Scientist: The target is an Arm DNA-binding domain-containing protein from Bacteroidales.

Its sequence, possibly a single domain, is: MRSTFKILFYINRKKIKADGKTAILCRITIDGKSTAITTGEECKSSEWNSRQGMTTDKKTNQRIGKFRELRQFGIRWLWL

The starting minibinder is: SPKFSSFTKLLIKALIAFLKTLYRKAPKSNKGYRRMILEAKKLLEEALKNEDEEAKKEGMRIFRKVLAQ

Here is the predicted structure of the unmutated complex.
């Protein structure tokens, strides 16, 4: 049985700053167990698309997008 | 010896975070499982600190054993 490895980006809607910004987090799920790490990026909560896991700013999306490489490593490494 | 790439450091940090979560949730009666988690975490922390490829390889090997439990 092969392992599953999933990445999800989300925002912390409980800690929105006065300027409307909040942290963008990366949830990593392996075999149904999850942990979260910070991406080090922020966005306005009004600009976050939870379905796409993206904000409106292209450079922010590019910087968080490198975290998606973890999924491809997880797939390749778990099949070794 | 070559330094770890930014991706390799990101990967190690993610695996350490995952191991912390597993340890917190692990049944305290399963001492062998808990010891494996701690060993993998220690090796990956050492690898990140020292950019030590052998510690990384061994930490990842034990991580796969943890997942197989």
């Amino acid at each position: 049985m092969r392992s599953t490895f999933k990445i999800l980006f989300y925002i912390n809607r409980k800690k929105i700053k006065a300027d409307g910004k909040t942290a963008i987090l990366c949830r990593i799920t392996i075999d149904g167990k999850s942990t979260a790490i910070t991406t080090g990026e922020e966005c306005k909560s009004s600009e976050w698309n939870s379905r796409q896991g993206m904000t409106t700013d292209k450079k922010t999306n590019q910087r968080i997008g490198k975290f998606r490489e973890l999924r491809q490593f997880g797939i390749r490494w778990l099949w070794l | 010896s070559p330094k770890f790439s930014s991706f390799t450091k990101l990967l190690i940090k993610a695996l350490i975070a995952f191991l912390k979560t597993l340890y917190r949730k692990a049944p305290k009666s399963n001492k062998g499982y808990r010891r494996m988690i701690l060993e993998a975490k220690k090796l990956l922390e050492e690898a990140l600190k020292n950019e030590d490829e052998e510690a990384k390889k061994e930490g990842m090997r034990i991580f796969r054993k943890v997942l197989a439990q």

All structures and binding effects here are computed, not measured.

The first trial is p.Arg64Val in the binder. Quick sanity check: gain, loss, or wash?

Colleague: A large predicted loss. In the starting design, Arg64 on helix 3 lies against target Trp77 and hydrogen-bonds to the backbone of target Leu80. With valine, no reliable binding arrangement emerges, plausibly because its short side chain has neither the reach nor a hydrogen-bond donor. The starting design remains the incumbent.

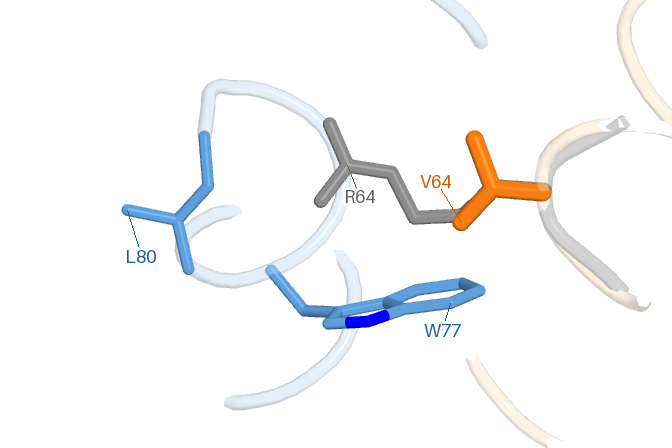
Binder p.Arg64Val is overlaid on the earlier pose, with the old side chain gray, the new one orange, and target Trp77 and Leu80 blue. Only one of the repeated predictions is pictured each time, with dashes for its possible hydrogen bonds; the description keeps to bonds found in a majority of the models.

Scientist: What's the binding verdict on p.Leu10Ala, p.Leu11Ile and p.Phe18Tyr together?

Colleague: Unfavorable: much weaker predicted binding, with no dependable placement. All three sit on helix 1. Leu10 normally meets target Phe67 and Leu70, Leu11 meets target Leu70 and Phe73, and Phe18 covers target Ile30, Lys33 and Thr35. The trial shrinks one hydrophobic side chain, reshapes another and adds a hydroxyl to the third, so the blame can't be assigned.

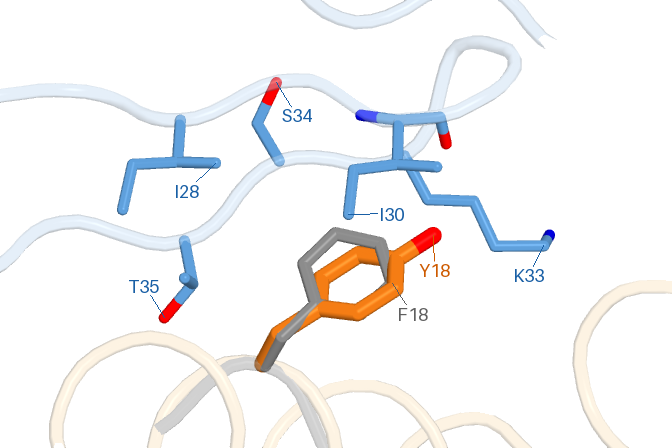
Binder p.Phe18Tyr is overlaid on the earlier pose near target Ile30, Lys33 and Thr35.

Scientist: Give me a call on p.Lys42Arg: keep, cut, or indifferent?

Colleague: Indifferent; predicted binding is flat, and the incumbent stays. This helix 2 position keeps its positive charge, and neither side chain consistently reaches the target. Binder Phe63 picks up a contact with target Leu78, to no evident benefit.

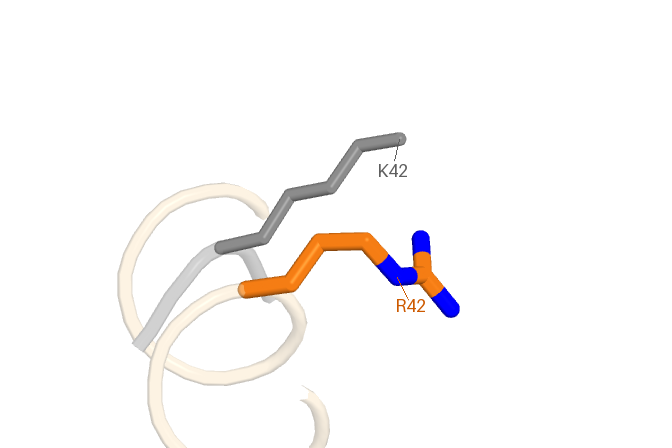
Binder p.Lys42Arg is shown with no target residue near enough to draw.

Scientist: Is the p.Phe18Trp variant a stronger binder?

Colleague: No, it's predicted to be far weaker, and its position on the target is uncertain. Phe18 rests on the target's strand residues Ile30, Lys33 and Thr35. Tryptophan is also aromatic, but its double ring may be too bulky to let helix 1 settle there.

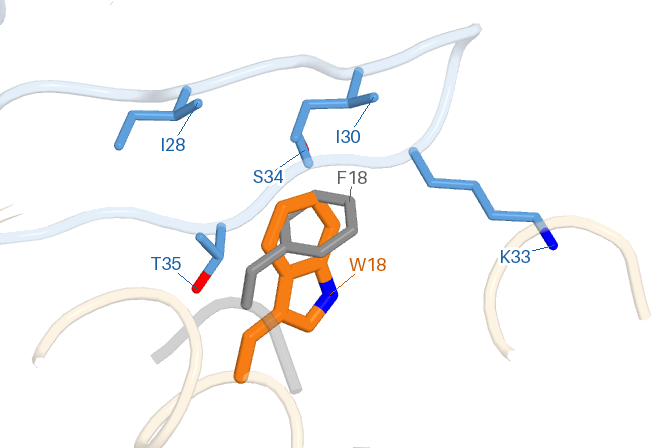
Binder p.Phe18Trp is shown beside target Ile30, Lys33 and Thr35.

Scientist: And p.Phe18Tyr alone: gain, loss, or wash?

Colleague: A large computed loss, again without a convincing complex. Tyrosine adds only a hydroxyl to the ring that meets target Ile30, Lys33 and Thr35. That group may lack room, or be buried without a hydrogen-bond partner. This substitution could by itself account for the earlier triple's loss, though that doesn't clear the other two.

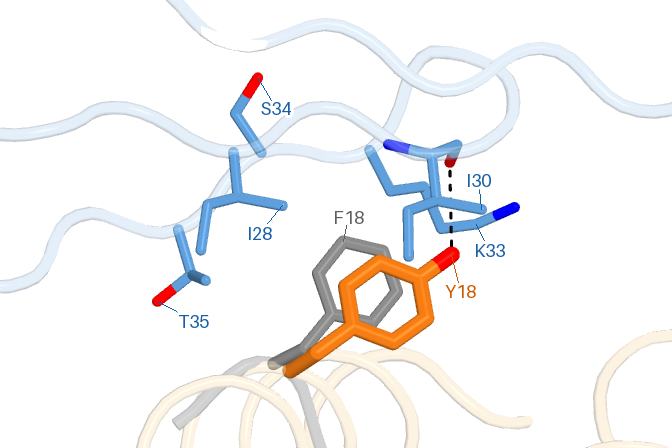
Binder p.Phe18Tyr is shown with target Ile28, Ile30 and Lys33 through Thr35.

Scientist: What's the verdict on p.Phe7Arg, p.Lys25Gln and p.Arg64Lys?

Colleague: Unfavorable: modelled binding is far weaker, with no trustworthy arrangement. Phe7 on helix 1 leans on target Glu69, Leu70 and Phe73. Arginine might pair with the glutamate, but it is a poor match for the hydrophobic neighbors. Lys25, further along that helix, has no stable contact, while lysine at 64 shortens the side chain reaching target Trp77 and Leu80. Their effects can't be separated.

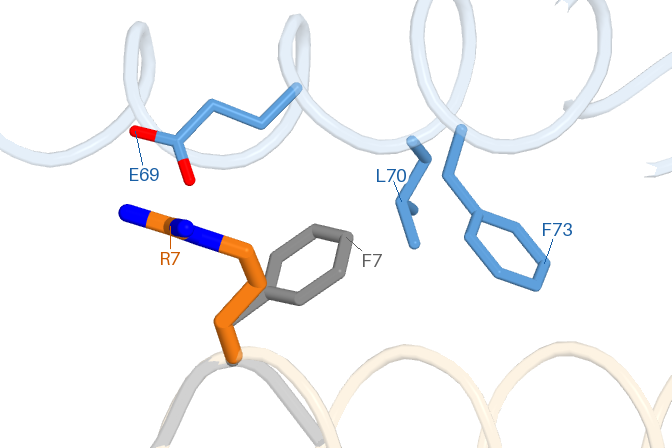
Binder p.Phe7Arg is overlaid on the earlier pose by target Glu69, Leu70 and Phe73.

Scientist: Your call on p.Ala14Arg: keep, cut, or indifferent?

Colleague: Cut; expected binding worsens sharply. Ala14 on helix 1 only grazes target Ile28, Thr35, Ile37 and Leu70. The arginine variant can't be placed reliably, probably because it forces a long, charged side chain into a tight, mostly hydrophobic space.

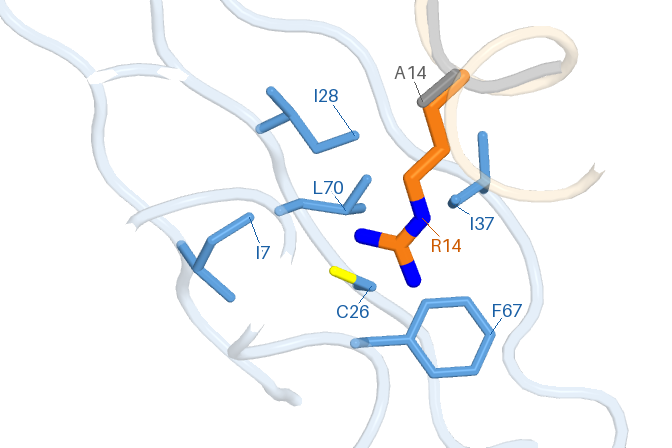
Binder p.Ala14Arg is overlaid on the earlier pose among target Ile28, Ile37, Phe67 and Leu70.

Scientist: Do p.Leu10Phe, p.Leu22Tyr and p.Phe63Tyr make a stronger binder?

Colleague: No, a much weaker one by prediction, with no clear way of docking. On helix 1, Leu10 contacts target Phe67 and Leu70, and Leu22 contacts target Lys33. On helix 3, Phe63 contacts target Ile30 and Trp77. Every replacement is larger, so crowding is plausible, but no single culprit is identified.

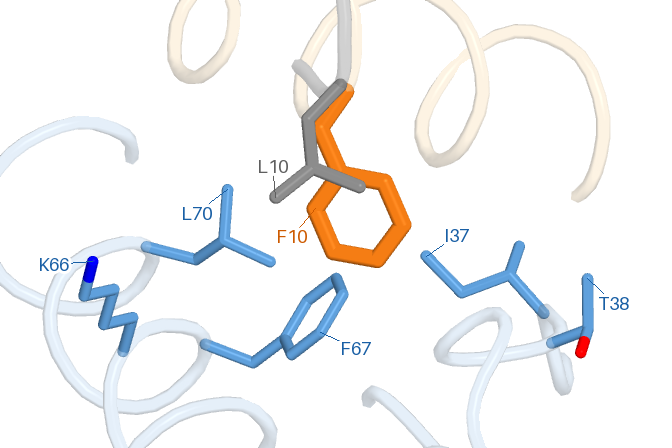
Binder p.Leu10Phe is shown near target Ile37, Lys66, Phe67 and Leu70.

Scientist: Quick check on p.Ala14Leu: gain, loss, or wash?

Colleague: A large predicted loss, leaving the complex poorly defined. Leucine suits the chemistry of target Ile28, Ile37 and Leu70, which alanine just brushes, so size is the likelier problem. A lightly touching residue doesn't necessarily have much room to grow.

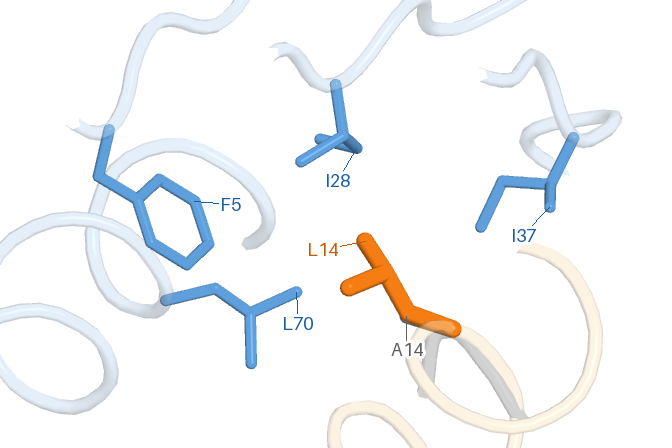
Binder p.Ala14Leu is shown with target Phe5, Ile28, Ile37 and Leu70.

Scientist: What's the binding verdict on p.Leu11Phe, p.Ala17His and p.Phe18Leu?

Colleague: Favorable: stronger predicted binding, and all three helix 1 substitutions enter the new incumbent. Where Leu11 met target Leu70 and Phe73, Phe11 reaches target Phe5, Leu70, Gly74 and Trp77. Glycine's lack of a side chain may leave room for the ring.

Ala17 made a backbone hydrogen bond to target Thr35; His17 also hydrogen-bonds to that residue and lies against target Ile37. Leu18 retains target Ile30, Lys33 and Thr35 and adds Ser34. Elsewhere, binder Arg64 gains target Leu78, while binder Phe63 loses target Trp77. The credit belongs to the combination.

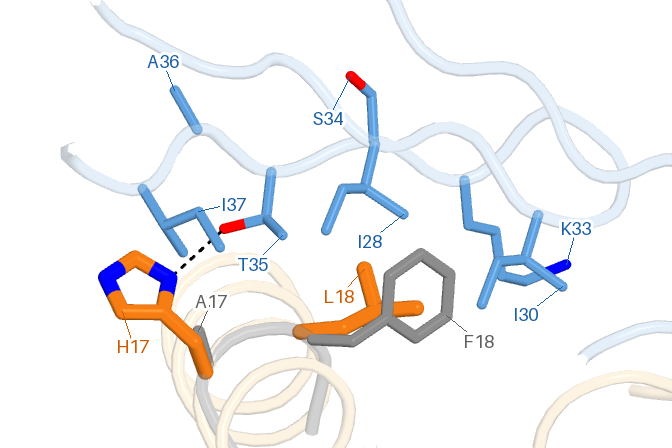
Binder p.Phe18Leu and p.Ala17His are shown along target Ile30 and Lys33 through Ile37.

Scientist: Give me a call on p.Arg64Trp in this incumbent.

Colleague: Cut; computed binding falls steeply, and no credible pose remains. Here Arg64 hydrogen-bonds to the backbone of target Trp77 and rests against target Leu78. Carbonyls at the end of a helix suit a flexible, positively charged donor, and a rigid, neutral indole probably can't fill that role.

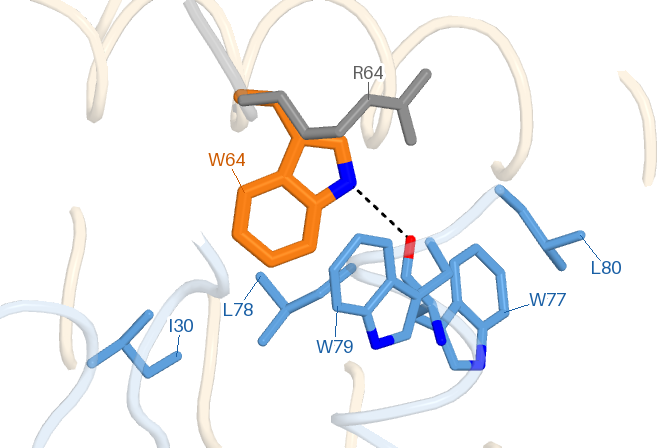
Binder p.Arg64Trp is shown near target Ile30 and Trp77 through Leu80.

Scientist: Is the variant with p.Leu15Phe, p.His17Thr and p.Leu67Ile stronger?

Colleague: No, it's predicted to bind far more weakly, with its placement unresolved. Leu15 on helix 1 skims target Ile30, and Leu67 on helix 3 sits against that same residue. Adding bulk and moving a branch may spoil the fit there, while the shorter threonine may miss His17's partners, target Thr35 and Ile37. Any of these could be responsible.

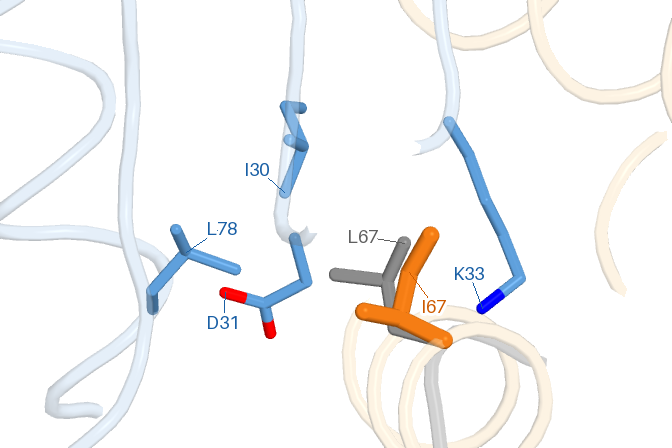
Binder p.Leu67Ile is shown with target Ile30, Asp31, Lys33 and Leu78.

Scientist: Sanity check on p.Phe11Leu: gain, loss, or wash?

Colleague: A large modelled loss. The restored leucine still touches target Phe5, Leu70 and Gly74, but no longer Trp77. This isolates one member of the accepted trio: Phe11 matters in this incumbent, probably because its ring spans the distance to the tryptophan. It doesn't tell us what His17 or Leu18 contributes.

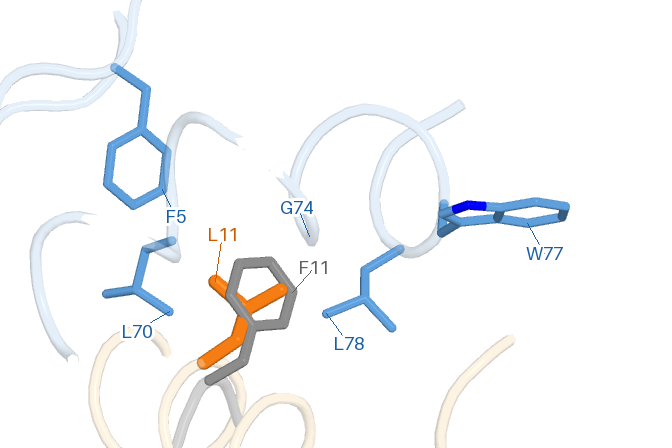
Binder p.Phe11Leu is shown among target Phe5, Leu70, Gly74 and Trp77.

Scientist: What's the verdict on p.Lys56Met?

Colleague: Favorable: binding is predicted to strengthen, so Met56 joins the incumbent. Lys56 on helix 3 hardly reaches target Trp77, whereas methionine settles against it. A flexible, uncharged, sulfur-containing chain likely suits the indole better. Binder Phe11 and Met60 also gain target Leu78, although binder Arg64 loses it, and binder Phe7 and Phe11 lose target Leu70.

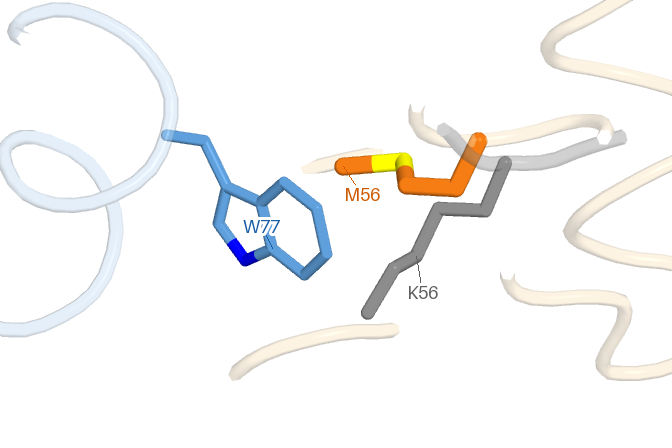
Binder p.Lys56Met is shown beside target Trp77.

Scientist: Keep, cut, or indifferent on p.Leu18His?

Colleague: Cut; predicted binding is far worse. Histidine holds on to target Ile30 and Lys33 but gives up Ser34 and Thr35. A polar ring seems a poor replacement for leucine on these strands.

The changes also spread. Binder Phe11 and Met60 lose target Leu78, and binder Leu67 loses a backbone hydrogen bond to target Lys33. New contacts from Phe11 to target Phe73 and from Arg64 to target Leu78 don't compensate.

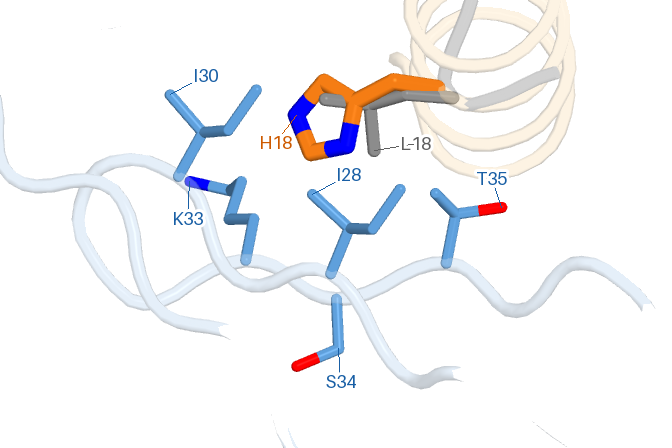
Binder p.Leu18His is shown against target Ile30, Lys33, Ser34 and Thr35.

Scientist: Is the p.Phe7Leu variant a stronger binder?

Colleague: Yes, stronger by prediction, and it becomes the incumbent. Phe7 has been lying on target Lys66, Glu69 and Phe73; leucine exchanges Lys66 for the hydrophobic Leu70. Binder Thr8 and Phe11 both gain target Phe73, though Phe11 loses target Leu78. The smaller side chain may let helix 1 sit more snugly against the target helix.

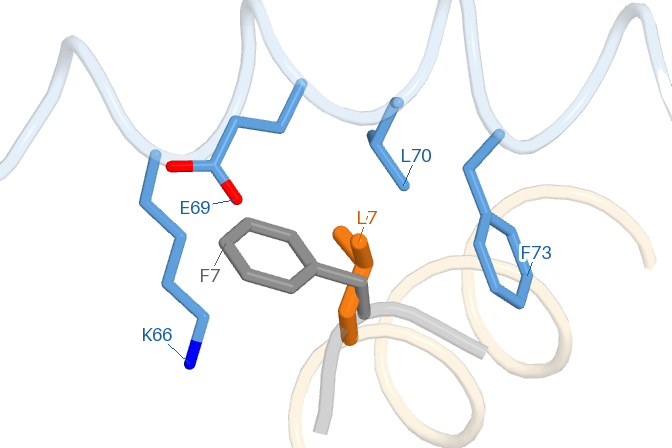
Binder p.Phe7Leu is shown with target Lys66, Glu69, Leu70 and Phe73.

Scientist: Gain, loss, or wash for p.Leu7Met, p.Ala14Val and p.Arg64Lys?

Colleague: A predicted wash, so none is carried forward. Met7 keeps leucine's partners. Val14 makes firmer contact than alanine, meeting target Ile28 and Leu70. Lys64 hydrogen-bonds to the target backbone at Leu78 and Leu80 as well as Trp77, and leans on Leu78. The added contacts bring no net benefit, and individual gains and losses could be cancelling.

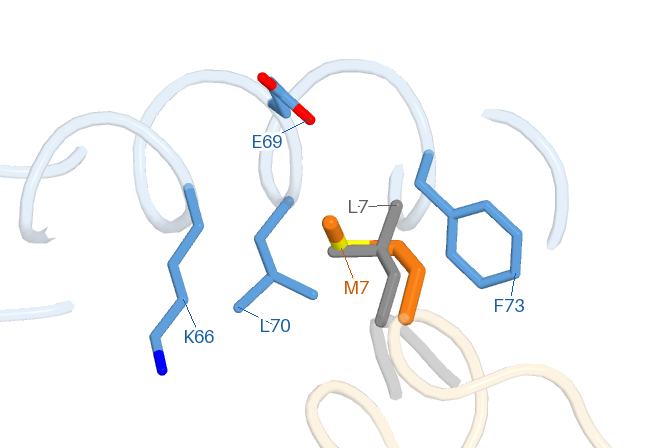
Binder p.Leu7Met is shown near target Glu69, Leu70 and Phe73.

Scientist: What's the binding verdict on p.Ala14Leu in the current incumbent?

Colleague: Unfavorable: weaker computed binding, so alanine stays. This time leucine has a defined place against target Ile28 and Leu70, and binder His17 and Thr21 gain packing against target Thr35. Those contacts don't explain the decline, though strain from the extra bulk would fit both leucine trials.

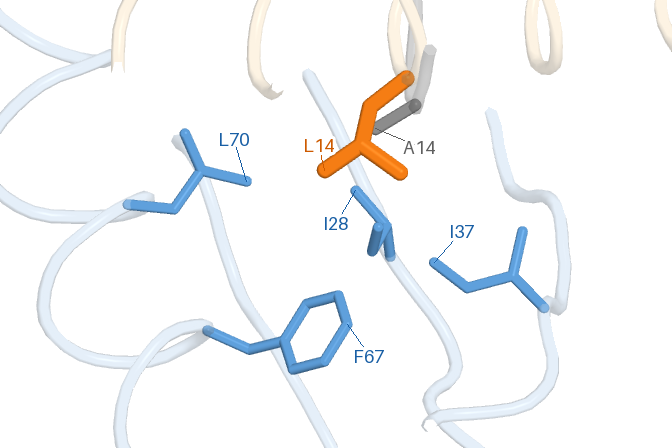
Binder p.Ala14Leu is shown among target Ile28, Ile37, Phe67 and Leu70.

Scientist: Give me a call on p.Pro2Lys, p.Leu7Met and p.Glu45Gln.

Colleague: Indifferent; expected binding is flat, and the incumbent stands. Position 2 in a loop and position 45 on helix 2 make no lasting target contact before or after. Methionine at 7 meets target Glu69, Leu70 and Phe73 just as leucine does, again suggesting it is an acceptable alternative.

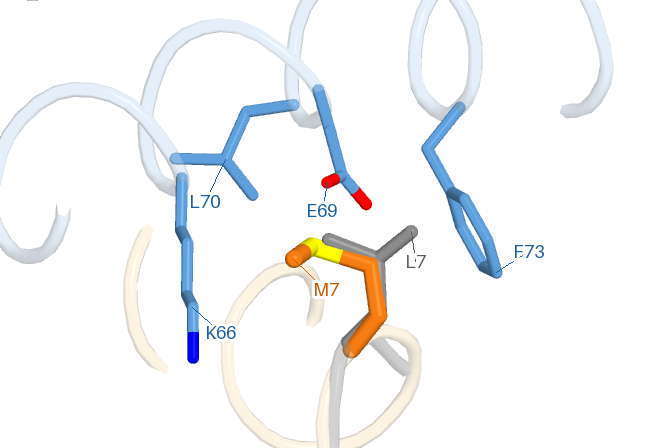
Binder p.Leu7Met is shown alongside target Lys66, Glu69, Leu70 and Phe73.

Scientist: Which design is best overall?

Colleague: The one carrying p.Phe7Leu, p.Leu11Phe, p.Ala17His, p.Phe18Leu and p.Lys56Met. It is predicted to bind far better than the start, with a confidently modelled interface.

Its sequence is: SPKFSSLTKLFIKALIHLLKTLYRKAPKSNKGYRRMILEAKKLLEEALKNEDEEAMKEGMRIFRKVLAQ

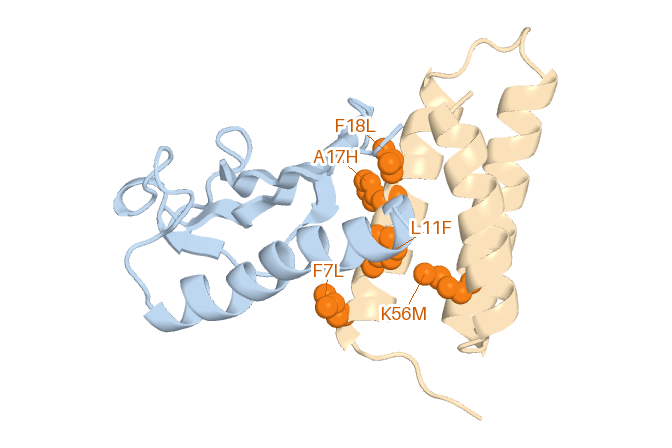
The final complex is shown with the target pale blue, the binder pale orange, and side chains that differ from the start as orange spheres.

Scientist: So what does this target want from a binder?

Colleague: The predictions favor a closely fitted, mostly hydrophobic face built from binder helices 1 and 3. Along the target helix, they favor leucine, or probably methionine, at binder position 7 against target Leu70 and Phe73, with binder Thr8 and Leu10 alongside. Phenylalanine at 11 and methionine at 56 both engage target Trp77, and single substitutions support each choice.

On the target strands, they favor a compact nonpolar residue such as leucine at binder position 18, with binder His17 and Thr21 hydrogen-bonding to target Thr35, although the benefits of Leu18 and His17 are never isolated. Position 14 is best kept small, and position 64 suits a long, positive donor to the target backbone. Valine at 14 and lysine at 64 are tolerated in one combination. Binder Leu22, Met60, Phe63 and Leu67 complete the packing, but none is tested alone.

The predictions argue against leucine or arginine at 14, tyrosine, tryptophan or histidine at 18, valine or tryptophan at 64, and a return to leucine at 11. They favor matching each side chain's size and polarity to its site over simply adding contacts.